The target is a HigA-family antidote protein from Pseudomonas, the antitoxin of a toxin-antitoxin addiction module.

Target sequence: MKTNGMRPVHPGEVLHEEFLLELGITPTTLARALKVSVPTVNDIIRERRDVSADMAIRLARYFGTSADFWMNLQSACALATAYAANGEQIVHEVEPLAGRG

Starting nanobody, numbered sequentially along the chain: EVQLVESGGGVVQPGGSLRLSCAASGFRVQFHAMYWYRQAAGIERELIAYIDGDGNTNYVDSVKGRFTISRDNSENTMYLQMNSLRAEDTGLYYCARLSPGYLPPETDEDAMSHWGQGTLVTVSS

Modelled complex:
């Protein structure tokens, strides 16, 4: 588990560590319960697939969270990842409307 | 293994303040709904307050405006700040975590996956 503040927490990590491991729910069992494919669940857990709005609603229903809980985790993770990968380039190539560089 | 450990209880005069802590291990408090309960002698445990996974807080009327629930995700700890304490606030205070699959507000104690041991608060002159 990552404890430093440099890497955002992917919703797949939260799903796996905070829910599935404790409850003893396998990816196969979860996929069946959510009515989605096993690869969809596995890819989310392995942080290779984003949580979609549809998936957020399914997870919220199943685990007793809000759908926003999952969407906010995904959004924060996506934004942090994009800043790390492209942030400096974007600042250099996109001019603010007010004409600052 | 999930564990919850309360601390911060003690003896205080009416009108005083106390801050209770609920230190968690085995899970991250920021991703779960967390509850405070209290139990006076001879009475069933009663809900006081909760904070959900989105950070929204709720309080029963008897403590509203006097108690504040919060959490510190870096310390993995939930807190209950109790101000303007009264004799009727005396009791054993417990923290609990709501089981996944239940939605706040859930007040059934059987919906809690884990409980702390409790910390005693005594308000007397």
């Amino acid at each position: 588990m990552k404890t430093n503040g440099m890497r955002p927490v992917h919703p797949g990590e939260v799903l796996h560590e905070e829910f599935l491991l404790e409850l003893g729910i396998t990816p196969t069992t979860l996929a069946r319960a959510l009515k989605v494919s096993v690869p969809t669940v596995n890819d989310i857990i392995r942080e290779r697939r984003d949580v979609s709005a549809d998936m957020a609603i399914r997870l919220a229903r199943y685990f007793g969270t809000s759908a926003d809980f999952w969407m906010n985790l995904q959004s924060a993770c996506a934004l942090a990842t994009a800043y790390a990968a492209n942030g400096e380039q974007i600042v250099h190539e996109v001019e603010p409307l007010a004409g600052r560089g | 293994e999930v564990q919850l450990v309360e601390s911060g209880g003690g003896v205080v005069q009416p009108g005083g303040s106390l801050r209770l802590s609920c230190a968690a291990s085995g899970f991250r408090v920021q991703f779960h709904a967390m509850y405070w309960y209290r139990q006076a002698a001879g009475i069933e445990r009663e809900l006081i307050a909760y904070i959900d996974g989105d950070g929204n807080t709720n309080y029963v009327d008897s403590v509203k405006g006097r108690f504040t629930i919060s959490r510190d995700n870096s310390e993995n700890t939930m807190y209950l700040q109790m101000n303007s304490l009264r004799a009727e606030d005396t009791g054993l205070y417990y923290c609990a975590r709501l089981s996944p699959g239940y939605l706040p507000p859930e007040t059934d104690e059987d919906a809690m996956s884990h409980w702390g041991q409790g910390t005693l608060v005594t308000v007397s002159s």

The site comprised a helical stretch from Glu13 to Leu23, nearby Val9, and the region from Ala60 to Leu73, where a loop of Gly64, Thr65 and Ser66 joins two helices. All structures and binding effects described here were predicted by computation, and none was measured. Each design was built from the running best, initially the starting nanobody, and compared with it.

The first design changed binder arginine 28 to serine and aspartate 54 to histidine. In CDR1, Arg28 had formed salt bridges with target Glu13, Glu17 and Glu18, while Asp54 in CDR2 had hydrogen-bonded to target Ser66 and rested against Phe69. The pair underperformed badly in silico, and no reliable binding pose emerged. Lost charge pairing was a plausible cause, though the two effects could not be separated.

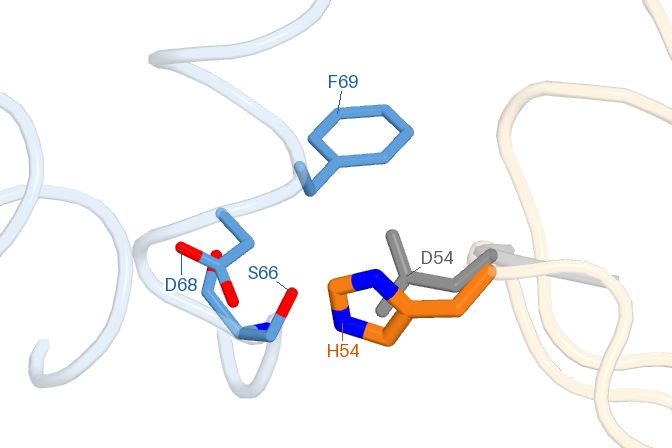
Aspartate 54 to histidine, overlaid on the earlier pose, with the old side chain gray, the new one orange and target Ser66, Asp68 and Phe69 blue. In every panel, a dashed line is a polar contact in that particular model; some don't hold up in repeat predictions, and the text doesn't count them.

Next, arginine 28 to leucine was combined with proline 100 to serine. Arg28 had faced the glutamates, and Pro100 in CDR3 had lain against target Phe19 and Leu23. The calculation strongly disfavored this design and could not place it with confidence. It may have suffered from losing charged and hydrophobic contacts at once.

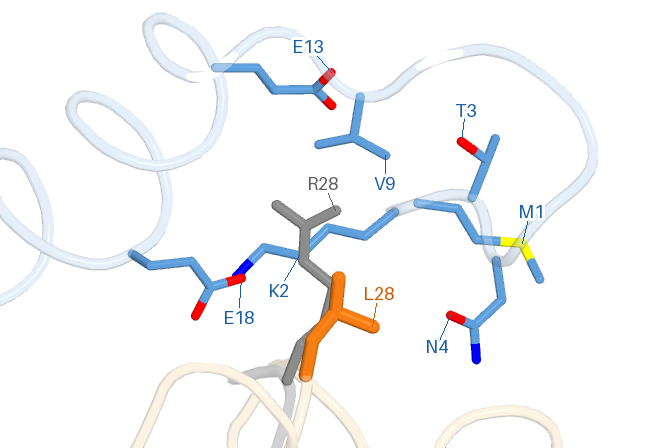
Arginine 28 to leucine, near target Val9, Glu13 and Glu18.

Arginine 28 to threonine replaced the same salt-bridging residue, this time alongside tyrosine 102 to methionine, at a CDR3 position that had only grazed target Phe63 and Gly64. The predicted effect was negative, and the pose was uncertain. The arginine's richer contacts made its loss the likelier cause, although it was not isolated here.

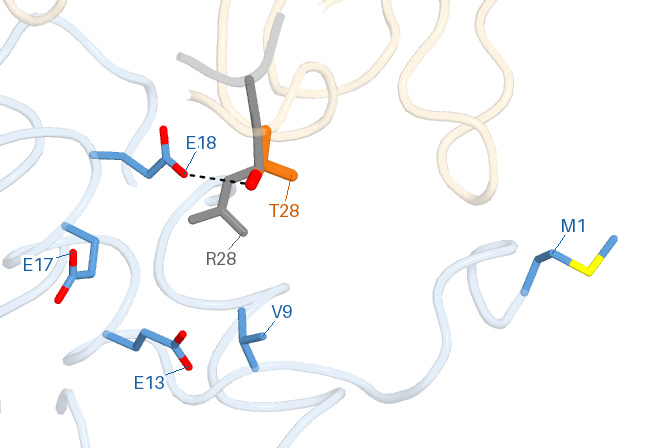
Arginine 28 to threonine, with target Glu13, Glu17 and Glu18.

Glycine 53 to isoleucine added a side chain where CDR2 had just brushed target Phe69. The modelled interaction got weaker. Ile53 met target Thr65 and Phe69, and binder Pro100 reached Glu22. However, the backbone hydrogen bonds from binder Arg28 to target Glu18 and binder Gly101 to target Phe63 disappeared, as did the packing of binder His32 against Glu18. The branched side chain may have nudged the binder out of register.

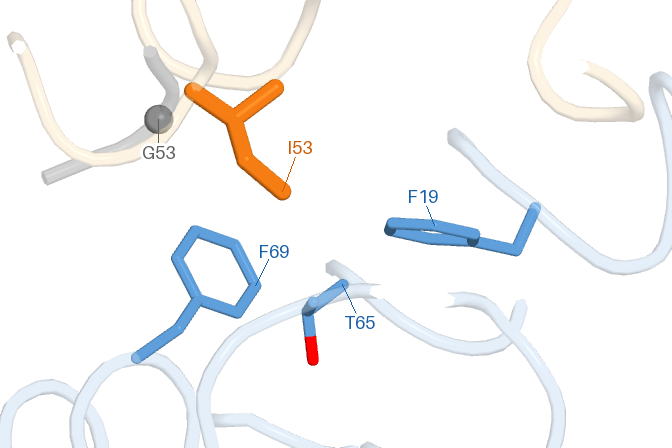
Glycine 53 to isoleucine, with target Phe19, Thr65 and Phe69.

Proline 104 to valine altered a CDR3 residue in marginal contact with target Gly64. This design outperformed the start in silico and became the running best. Val104 had no lasting contact with the target, but binder Asp54 gained a hydrogen bond to the backbone of target Phe69. Local contacts did not explain the gain; perhaps removing proline's constraint let the loop settle differently.

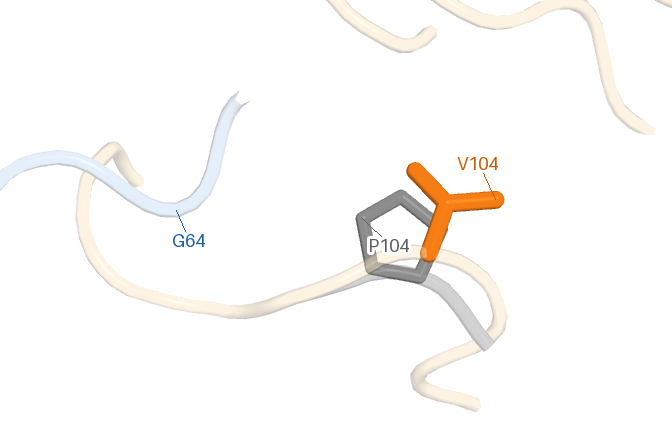
Proline 104 to valine, beside target Gly64.

With Val104 carried forward, the next substitution was glycine 101 to phenylalanine. The backbone of this CDR3 glycine had hydrogen-bonded to that of target Phe63. The predicted effect was strongly negative, with no dependable pose. Such a close approach of two main chains probably left little room for a ring.

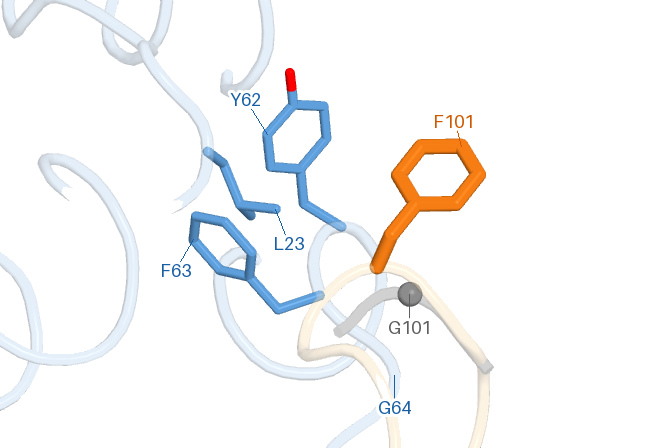
Glycine 101 to phenylalanine, with target Leu23, Tyr62, Phe63 and Gly64.

Aspartate 54 to tryptophan replaced a binder residue that now hydrogen-bonded to both target Ser66 and the Phe69 backbone. It was expected to reduce affinity sharply. The complex could not be modelled confidently, but a bulky indole seemed a poor stand-in for a small hydrogen-bond acceptor.

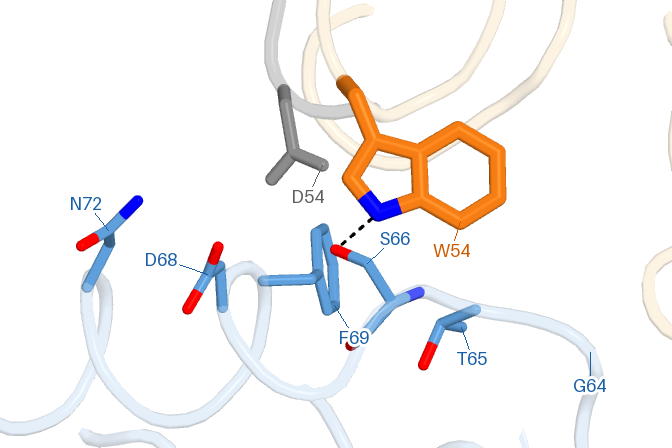
Aspartate 54 to tryptophan, near target Ser66, Asp68 and Phe69.

Phenylalanine 31 to valine changed the CDR1 residue nestled among target Val9, Val14, Glu18, Phe69 and Leu73. The modelled interaction became much weaker. Val31 kept Val14, Glu18 and Phe69 and picked up Phe19, while binder Pro100 gained target Glu22, but Val9 and Leu73 were lost. Valine was apparently too small to span this largely hydrophobic patch.

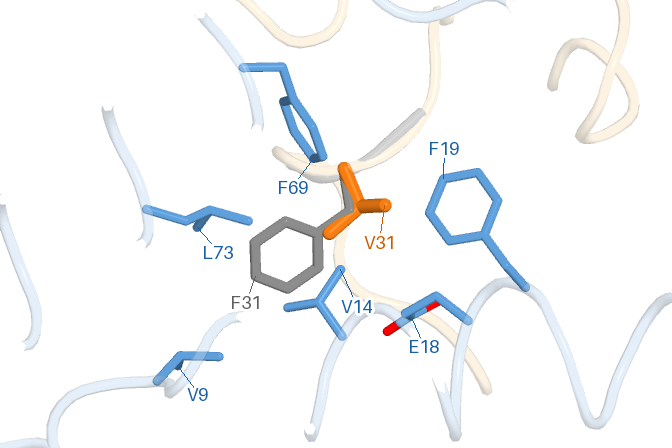
Phenylalanine 31 to valine, among target Val9, Val14, Phe19, Phe69 and Leu73.

Glycine 101 to lysine revisited the backbone partner of target Phe63. The calculation disfavored it. Lys101 lay against target Leu23 and binder Pro100 touched Glu22, but the main-chain hydrogen bond was gone, and the added packing seemingly could not make up for it.

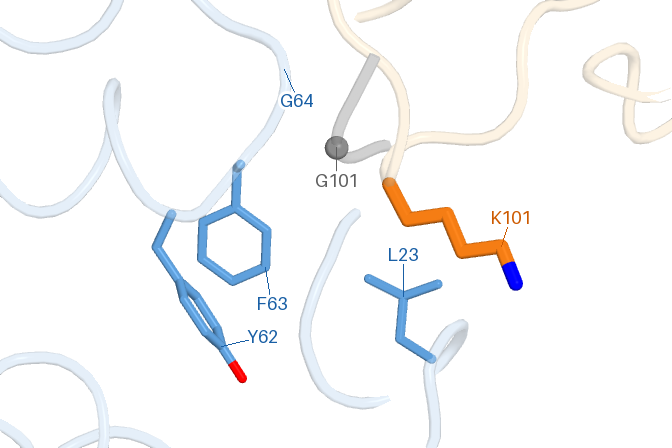
Glycine 101 to lysine, with target Leu23, Tyr62 and Phe63.

Glycine 53 to glutamine came together with proline 100 to isoleucine. The glycine had skimmed target Phe69, and the proline had contacted Phe19 and Leu23. The predicted effect was positive, so both joined Val104 in the running best. Gln53 packed against Phe69 and Ile100 covered target Phe19, Glu22, Leu23 and Phe63, although binder His32 lost its packing with Glu18. Broader coverage of nonpolar surface was a reasonable explanation, but neither substitution could be credited alone.

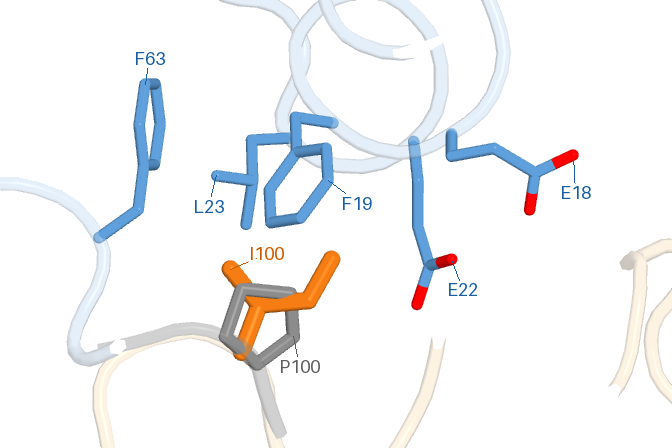
Proline 100 to isoleucine, with target Phe19, Glu22, Leu23 and Phe63.

On that background, glycine 101 to glutamate put an acid at the position bonded to the backbone of target Phe63. It underperformed by a wide margin in silico and gave no trustworthy pose. Beyond crowding the backbone, its charge may have been repelled by this acidic site.

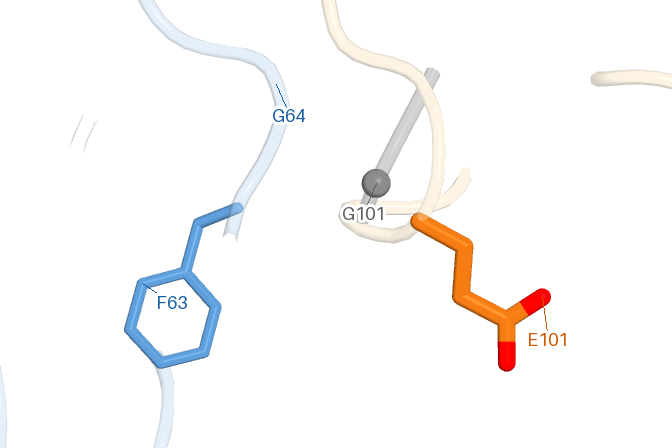
Glycine 101 to glutamate, overlaid on the earlier pose beside target Phe63 and Gly64.

Another design paired histidine 32 to tyrosine in CDR1 with arginine 97 to tyrosine in CDR3. His32 had hydrogen-bonded to target Glu18, and Arg97 had formed a salt bridge with Glu22. The pair was heavily disfavored by the calculation, and its placement was unresolved. Disrupted pairing with the glutamates was a likely reason, with each substitution's share unknown.

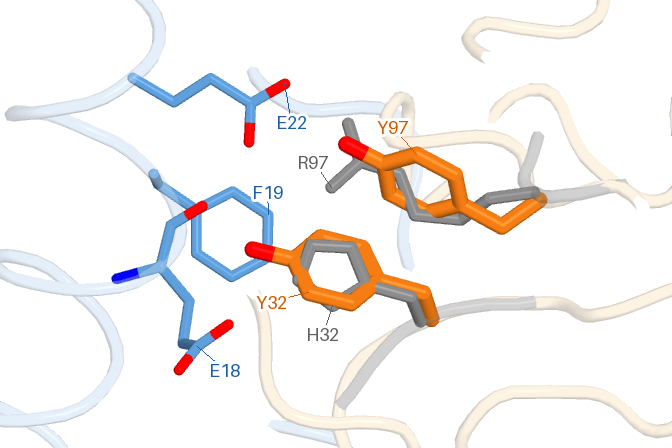
Histidine 32 to tyrosine and arginine 97 to tyrosine, overlaid on the earlier pose with target Glu18, Phe19 and Glu22.

Arginine 28 to tyrosine changed only the binder's partner for target Glu13, Glu17 and Glu18. This was expected to reduce affinity. Tyr28 kept the packing and backbone hydrogen bond with Glu18, and it also touched target Met1 and hydrogen-bonded to its backbone. The salt bridges were lost, which suggested that positive charge mattered more here than the new contacts.

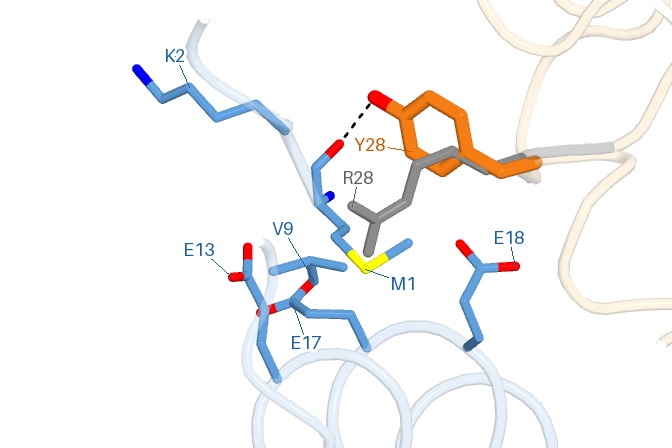
Arginine 28 to tyrosine, with target Met1, Glu13, Glu17 and Glu18.

Glycine 101 to phenylalanine was then tried with Gln53 and Ile100 present, the glycine still having bonded to target Phe63. Again the modelled interaction got far weaker, without a credible pose. The changed neighbor had apparently made no room for the ring.

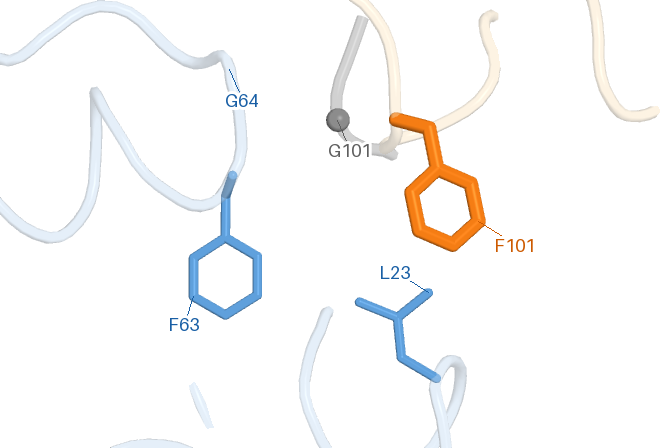
Glycine 101 to phenylalanine, beside target Leu23, Phe63 and Gly64.

Arginine 28 to leucine and aspartate 54 to threonine together replaced the binder's links to the glutamate cluster and to target Ser66 and Phe69. The predicted effect was large and negative. No pose was reliable enough to interpret, though removing two polar anchors was a plausible cause.

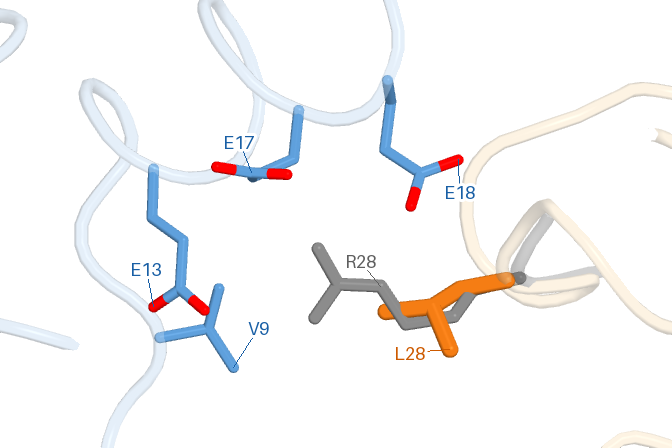
Arginine 28 to leucine, with target Val9, Glu13, Glu17 and Glu18.

Leucine 103 to arginine changed a CDR3 residue that had leaned on target Gly64. The calculation favored it, and it entered the running best. Arg103 preserved that contact and added hydrogen bonds to the backbones of target Ala60 and Thr65. Its long side chain probably delivered donors to exposed carbonyls around the helix end, which leucine cannot do.

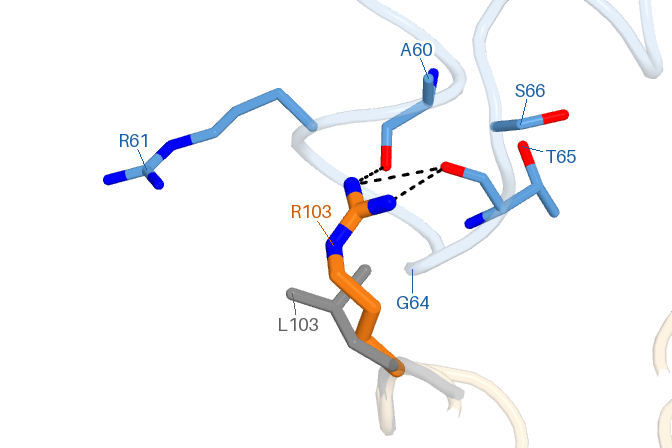
Leucine 103 to arginine, with target Ala60, Gly64 and Thr65.

Tyrosine 102 to glycine removed a binder ring at a position only lightly touching target Phe63 and Gly64. Predicted binding was essentially unchanged, and the running best kept its tyrosine. Gly102 made the same faint contacts, while binder Arg103 lost its bond to target Thr65. The ring appeared to contribute little.

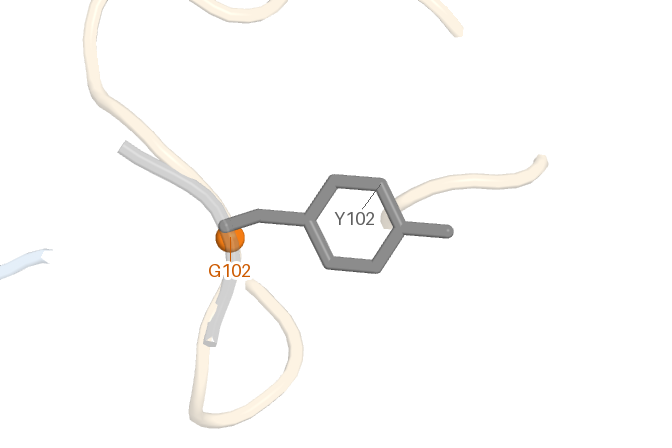
Tyrosine 102 to glycine, with no target residue near enough to be drawn.

The best design overall carried glycine 53 to glutamine, proline 100 to isoleucine, leucine 103 to arginine and proline 104 to valine. It far outperformed the start in silico, with a confidently predicted interface.

Final sequence: EVQLVESGGGVVQPGGSLRLSCAASGFRVQFHAMYWYRQAAGIERELIAYIDQDGNTNYVDSVKGRFTISRDNSENTMYLQMNSLRAEDTGLYYCARLSIGYRVPETDEDAMSHWGQGTLVTVSS

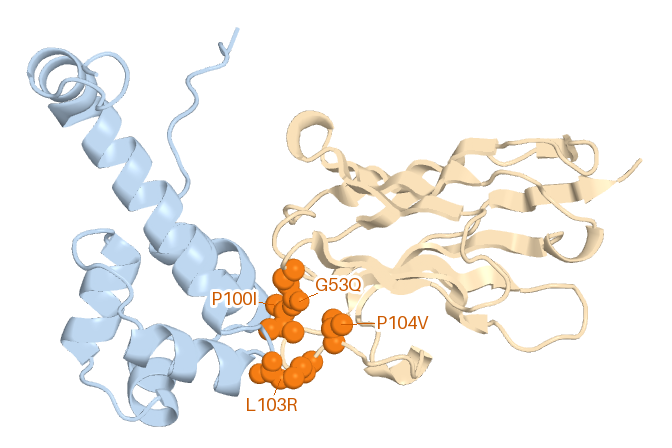
The whole final complex, with the target pale blue, the binder pale orange and side chains that differ from the start as orange spheres.

Against this target, the predictions favored a binder that met the acidic helix with positive charge and hydrogen bonds: Arg28 for target Glu13, Glu17 and Glu18, and, although changed only as a pair, His32 for Glu18 and Arg97 for Glu22. They favored the large ring of binder Phe31 among target Val9, Val14 and Phe69, and, jointly, Ile100 against Phe19 and Leu23 with Gln53 against Phe69. Around the target's loop they preferred the small, polar Asp54 at Ser66, Gly101 for backbone pairing with Phe63, and the long donor Arg103 for the backbones of Ala60 and Thr65. Valine was preferred to proline at binder position 104, while position 102 tolerated losing its side chain.

The changes to avoid, by these calculations, were neutralizing position 28, shrinking 31, placing isoleucine at 53 or a bulky ring at 54, putting tyrosines at both 32 and 97, and replacing Gly101. Extra packing did not pay in the models when it came at the cost of the Arg28 salt bridges or the Gly101 backbone hydrogen bond.